# Fitting a helical minibinder to an ATPase F subunit

Nonpolar side chains and charged groups lie close together at this site, so a binder has to cover greasy surface without stranding charges away from water. The target was the F subunit of the vacuolar H+-transporting two-sector ATPase from Entomospira, and the binder was an 85-residue miniprotein with three helices. All structures here were modeled, and every effect on binding is a prediction drawn from them rather than a measurement.

Target sequence: MQYYVIGGEDVVLGFHMAGVAGSAVHDEEEVKESFREALSRSDVSVILIEESMADLIRDDVDNYIFSHEFPLICEIPGTQGRDQSRPSLRDLAVRAMGVKI

Starting binder: DKDEKKSKIKEIIKKIQEVAEIIEENAKNDDIKKEIADLLLKLVDVVEKSSSSSSSSSSGFSSSQIEWYVYVLVSLIELFMRLQQ

Each variant was compared with the parent sequence, meaning the best design up to that point. Swaps always refer to the binder, and target residues are labeled as such.

## Variant 1

I32→V, W68→Q and V74→Y were made together. In helix 2, I32 had touched target M1 and F70. In helix 3, W68 had lain against target V11, G14, F15, P77 and T79 and hydrogen-bonded to the P77 backbone, while V74 met target L92 and R95.

Predicted affinity was far lower, and no reliable binding arrangement emerged. Losing the broad indole ring was a plausible cause, though the swaps were not separated.

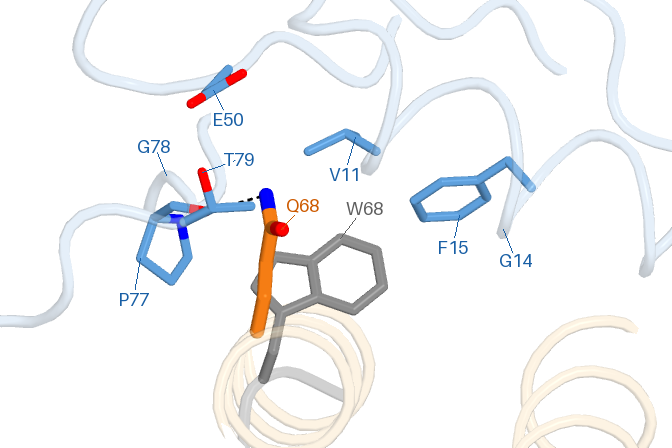
W68→Q near target V11, F15 and P77, with the old side chain gray, the new one orange and target residues blue. Here and below, any dashes link polar atoms that lie close in one sampled model; some don't hold up in repeat predictions, and the text doesn't count them.

## Variant 2

This variant combined D30→K, V46→K and M81→L. Loop residue D30 had no lasting target contact, V46 in helix 2 touched target A18, and M81 in helix 3 reached target V99, K100 and I101.

The predicted effect was strongly negative. The model could not place the binder with confidence, leaving no contacts to show which swap mattered.

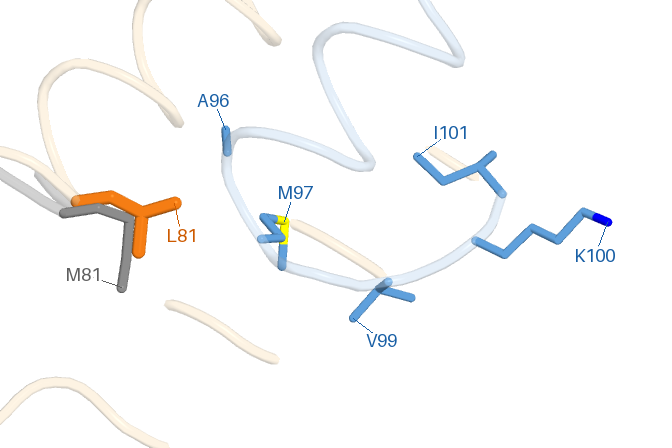
M81→L beside target V99, K100 and I101.

## Variant 3

The swaps were D38→N in helix 2, plus Y71→D and V74→M in helix 3. D38 had hydrogen-bonded to target Y3. Y71 had rested against target P77, R86, P87 and L92, and V74 against target L92 and R95.

The combination was predicted to boost binding and became the parent sequence. D71 kept the contact with target P77 and formed salt bridges to target R82 and R95. M74 lay along target R95 and A96, while N38 only grazed target Y3. A carboxylate between arginines may have helped, but no single swap could be credited.

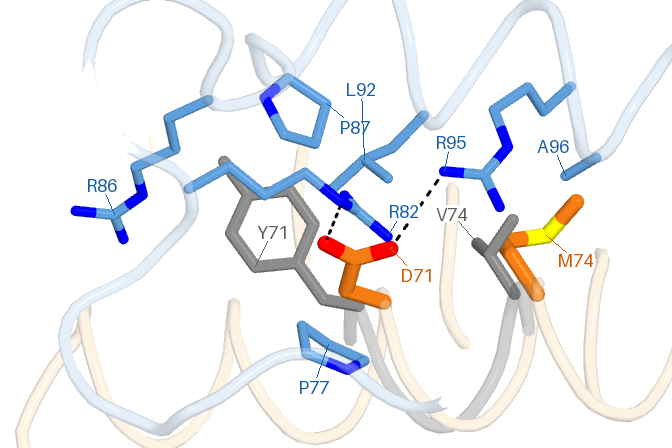
Y71→D and V74→M among target P77, R82, L92, R95 and A96.

## Variant 4

V46→K was tried alone, at a helix 2 position that now touched target M17 and A18.

Predicted affinity was lower. Lysine reached the same residues, so the cost probably came from setting a charged, flexible chain against a nonpolar patch.

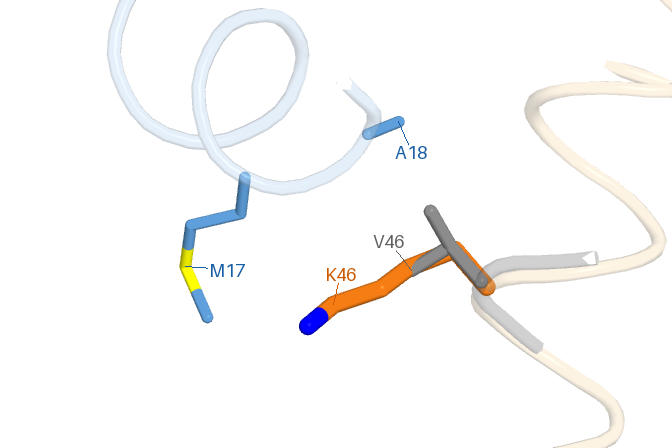
V46→K next to target M17 and A18.

## Variant 5

I32→L and L43→A in helix 2 accompanied Y69→R in helix 3. I32 had contacted target S45, F70 and L72, and L43 had met target F15. Y69 had sat against target G14, hydrogen-bonding to its backbone.

These swaps were predicted to destabilize the complex severely, and no dependable model of it resulted. Trimming the leucine and replacing the tyrosine may both have loosened the hold on the target helix carrying G14 and F15.

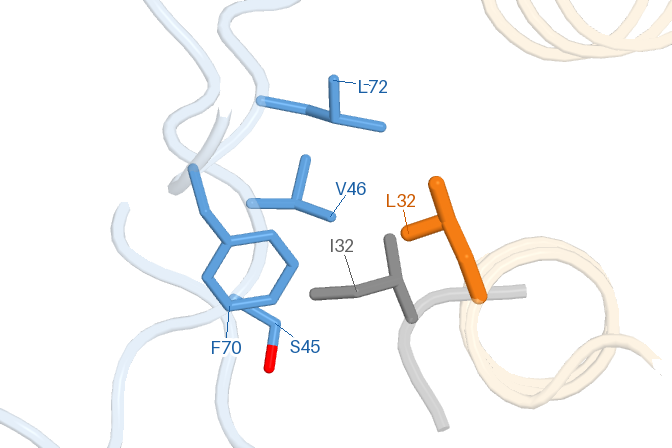
I32→L near target S45, V46, F70 and L72.

## Variant 6

F61→M altered a loop residue that had leaned on target M17.

Predicted affinity was essentially unchanged, and the parent sequence stayed. Methionine made no persistent target contact, suggesting that the ring had contributed little.

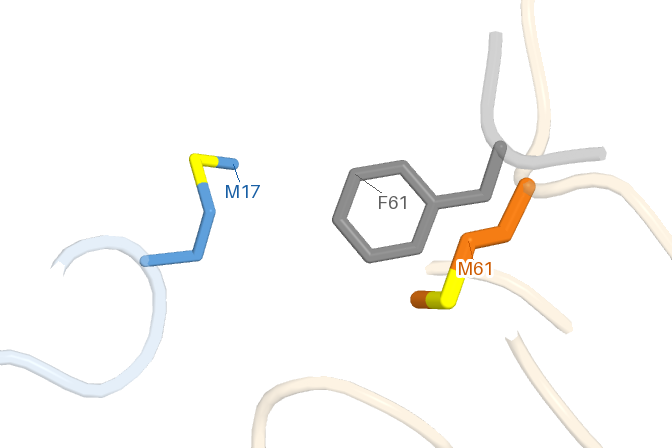
F61→M beside target M17.

## Variant 7

S75→T added a methyl group in helix 3, where serine had only brushed target C74, E75, P77 and R95.

The predicted effect was positive, and this variant became the parent sequence. Threonine itself just skimmed target C74, E75 and P77. Elsewhere, binder I12, I36 and L39 gained contacts with target R90, V46 and F15, respectively, while helix 1 lost those with target L89, L92 and A96. A subtle reseating may have been responsible, since the local contacts did not explain the gain.

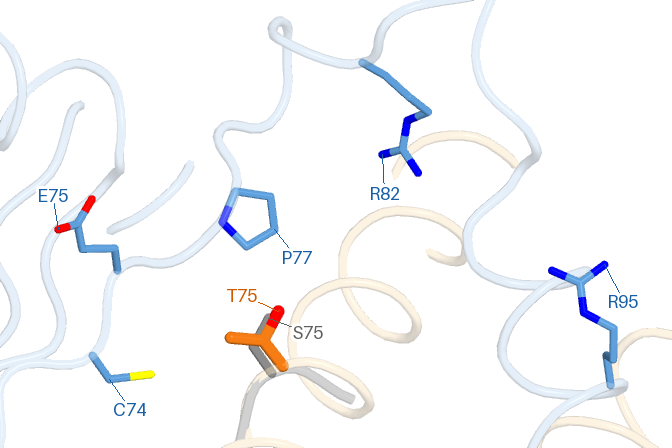
S75→T near target C74, E75, P77 and R95.

## Variant 8

V70→G removed a helix 3 side chain that had been in marginal contact with target L89.

This swap was predicted to diminish binding sharply. Glycine remained just within reach of target L89, but binder I12, L43 and M74 lost their contacts with target R90, A18 and A93, respectively. Losses across all three helices suggested that valine supported the binder's fold, which glycine, a poor helix former, could have weakened.

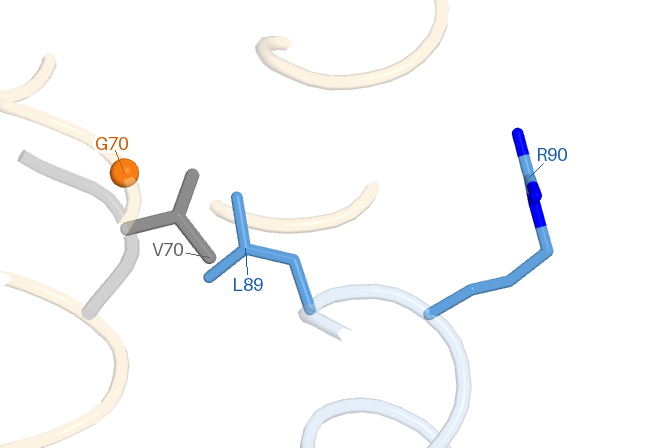
V70→G near target L89 and R90.

## Variant 9

N26→K changed a helix 1 residue with no regular target partner in the parent sequence.

The predicted effect was neutral, and the swap was not kept. Lysine found no partner either, so its charge presumably stayed in solvent.

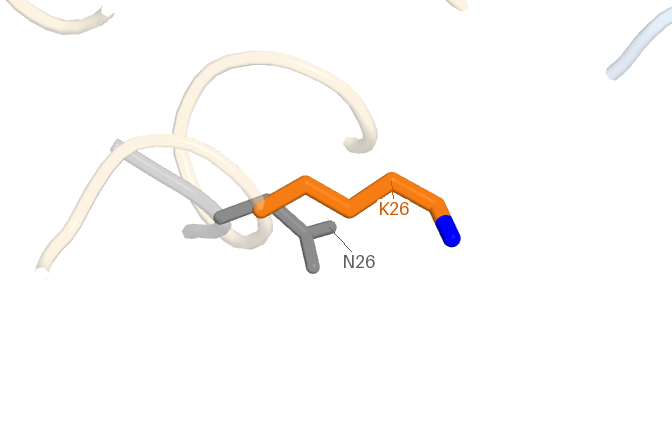
N26→K, with no target residue close enough to be drawn.

## Variant 10

V46→K was tried again, now alongside T75. The valine still touched target M17 and A18.

The swap was predicted to diminish binding. Lysine retained both neighbors, but helix 2 lost the hydrogen bond from E35 to target Y3, along with the contacts of I36 with target V46 and L39 with target F15. As in variant 4, the nonpolar patch seemed a poor home for lysine.

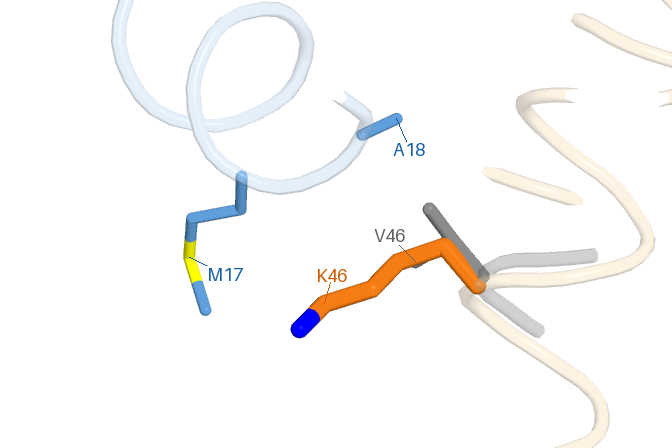
V46→K against target M17 and A18.

## Variant 11

E35→L and K42→I in helix 2 were combined with W68→F. E35 had touched target Q2 and hydrogen-bonded to target Y3, and K42 had grazed target A18 and V20. W68 had spanned target V11, G14, F15, P77 and T79, bonding to the P77 backbone.

Predicted affinity was much lower. L35 met target M1, Y3 and V46, keeping only the backbone hydrogen bond to Y3, and I42 met target A18. F68 occupied roughly the tryptophan's place but lost target G14 and the bond to P77. The added nonpolar contacts apparently could not repay the missing hydrogen bonds, though individual costs were unresolved.

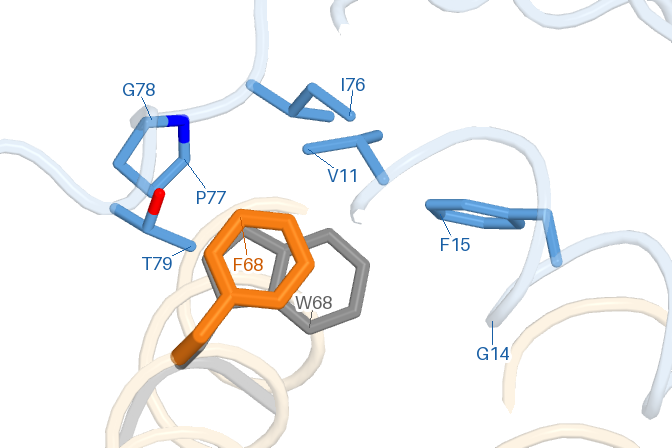
W68→F among target V11, G14, F15, P77 and T79.

## Variant 12

M81→L was made alone, at a helix 3 position that by now had no stable target contact.

The complex was predicted to be about as stable as before, so the parent sequence stood. Leucine reached target I101, and binder I9, I12 and E67 picked up contacts with target L89. These additions were probably too peripheral to matter.

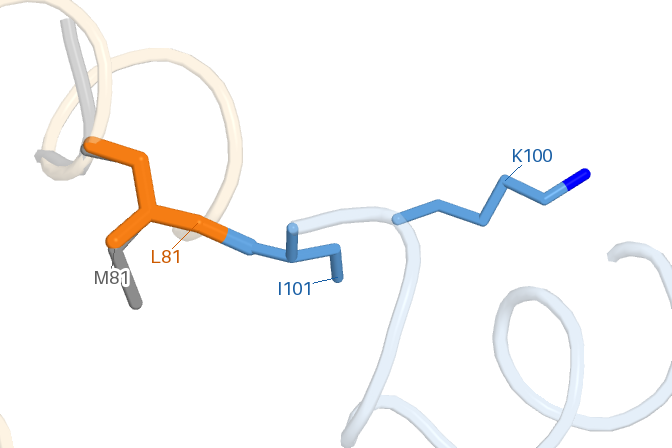
M81→L beside target K100 and I101.

## Variant 13

L39→D changed the middle of helix 2. Leucine had nestled among target Y3, F15 and L48, with a backbone hydrogen bond to Y3.

The predicted effect was severely negative, and the binder had no well-defined position on the target. Aspartate would have left a hydrophobic pocket underfilled while burying a charge, which likely explained the size of the loss.

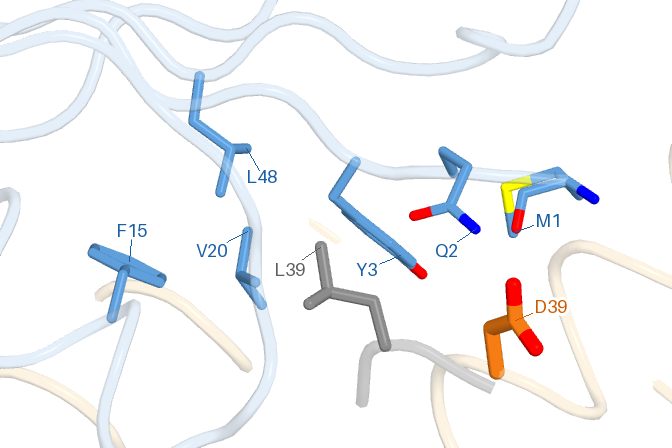
L39→D near target Y3, F15 and L48.

## Variant 14

L39→M, L43→V and V70→I all exchanged one nonpolar residue for another. L39 had contacted target Y3, F15 and L48, L43 had covered target F15 and A18, and V70 had lightly touched target L89.

Together they were predicted to diminish binding greatly, leaving no trustworthy arrangement to inspect. Side-chain shape seemed to matter as well as hydrophobicity, though the responsible position was unknown.

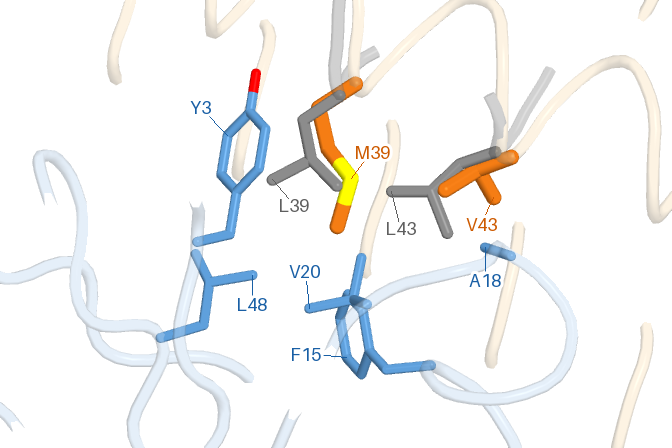
L39→M and L43→V near target Y3, F15, A18 and L48.

## Variant 15

The swaps were I12→Q, I36→L and W68→F, one in each helix. I12 had touched target R90, and I36 target V46. W68 had filled the site between target V11, F15 and P77, with its hydrogen bond to the P77 backbone.

Predicted affinity was far lower. The binder shifted, leaving F68 against only target V11 and G78. Q12 brushed target L89, and L36 made a backbone hydrogen bond to target Y3, while E35 lost a bond to that tyrosine. Phenylalanine lacks the indole NH and may have anchored helix 3 less well, although the other swaps could have contributed.

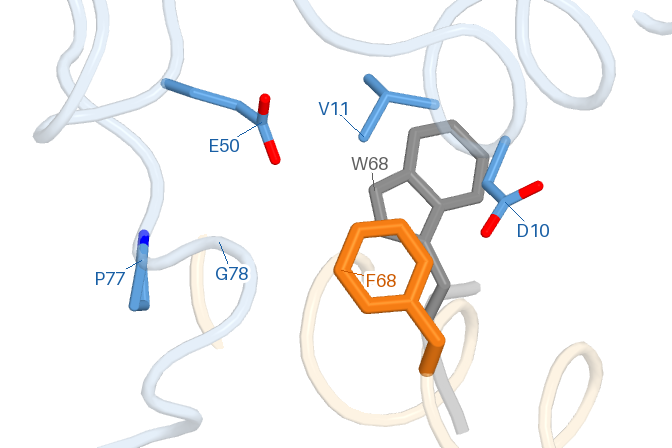
W68→F near target V11, P77 and G78, with the old binder laid onto the new pose.

## Variant 16

I9→M, I36→F and L83→E were introduced together. I9 in helix 1 had no consistent target contact, I36 touched target V46, and L83 near the end of helix 3 touched target L72.

The set was predicted to destabilize the complex greatly. Neither M9 nor E83 engaged the target. F36 made a backbone hydrogen bond to target Y3, but binder E35 and L39 each lost a bond to it, and L39 left target F15. The bulky ring may have displaced helix 2, and glutamate probably suited the leucine's nonpolar spot poorly.

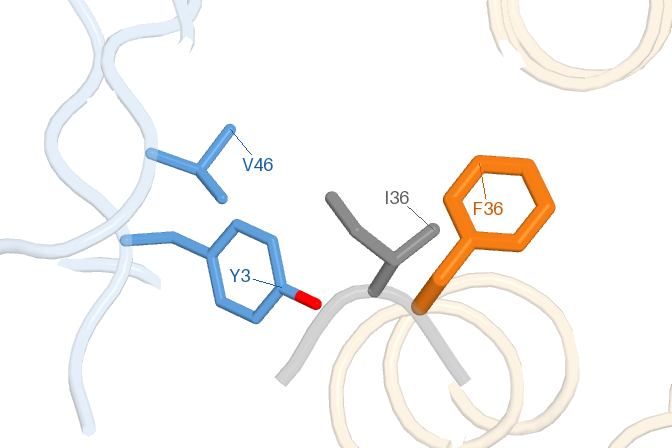
I36→F near target Y3 and V46.

## Variant 17

K15→R kept the positive charge at a helix 1 position that had rested on target M97.

There was no appreciable change in predicted affinity, and the swap was dropped. Arginine held no steady target contact, implying that the one with M97 was dispensable.

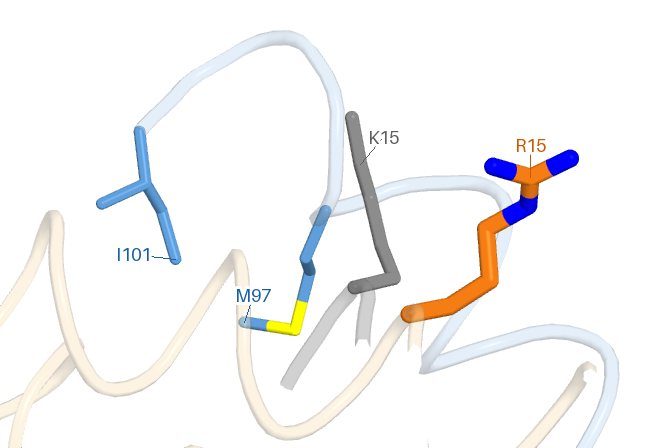
K15→R near target M97 and I101.

## Variant 18

K15→E reversed the charge of the same residue beside target M97.

The predicted effect was negligible, leaving the parent sequence in place. Glutamate kept the M97 contact, while binder I12 reached target L89 and N38 hydrogen-bonded to target Y3. Charge at this position appeared to matter little.

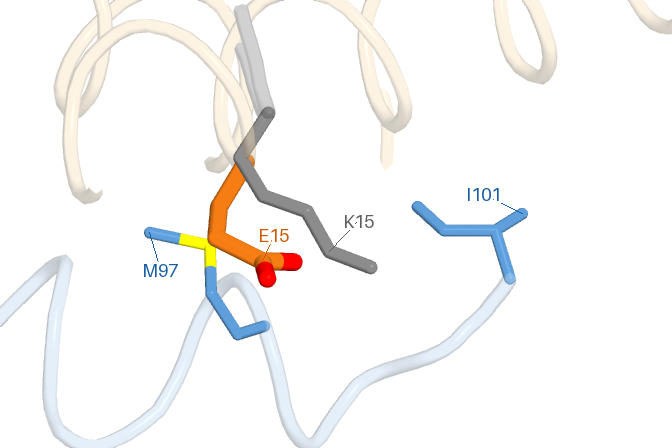
K15→E near target M97 and I101.

## What the predictions favor

The best design was variant 7, carrying D38→N, Y71→D, V74→M and S75→T. Its predicted affinity was far higher than that of the starting binder, and its interface was modeled with confidence.

Final binder: DKDEKKSKIKEIIKKIQEVAEIIEENAKNDDIKKEIANLLLKLVDVVEKSSSSSSSSSSGFSSSQIEWYVDVLMTLIELFMRLQQ

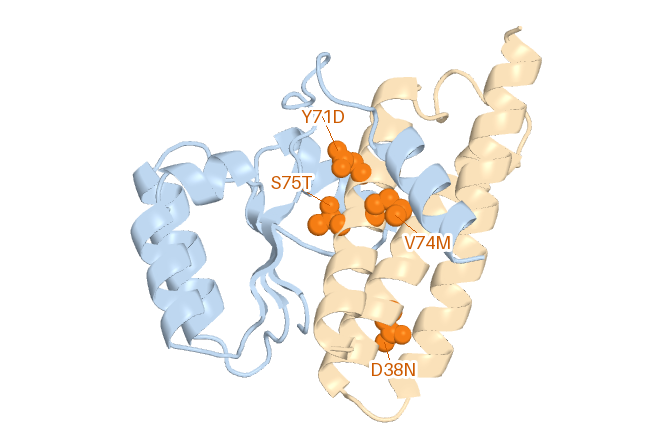
The final complex, with the target pale blue, the binder pale orange and side chains that differ from the start as orange spheres.

On helix 2, the predictions favor well-fitted aliphatic side chains: L39 among target Y3, F15 and L48, L43 over target F15 and A18, and V46 against target M17 and A18. Binder I32 and I36 extend this surface, and E35 hydrogen-bonds to target Y3.

On helix 3, they favor W68 and Y69, whose rings combine nonpolar contact with hydrogen bonds to the backbone of target P77 and G14, respectively. Both were changed only alongside other swaps. Binder L79 and L83 cover target L72, and T75 is preferred over serine. D71 and M74 were favored as part of a group, but in the final model D71 touched target P77 and L89 without its earlier salt bridges, so those remain uncertain.

The clearest things to avoid are aspartate at binder position 39, lysine at 46 and glycine at 70. Positions 15, 26, 61 and 81 tolerated the single swaps tried, with no predicted gain.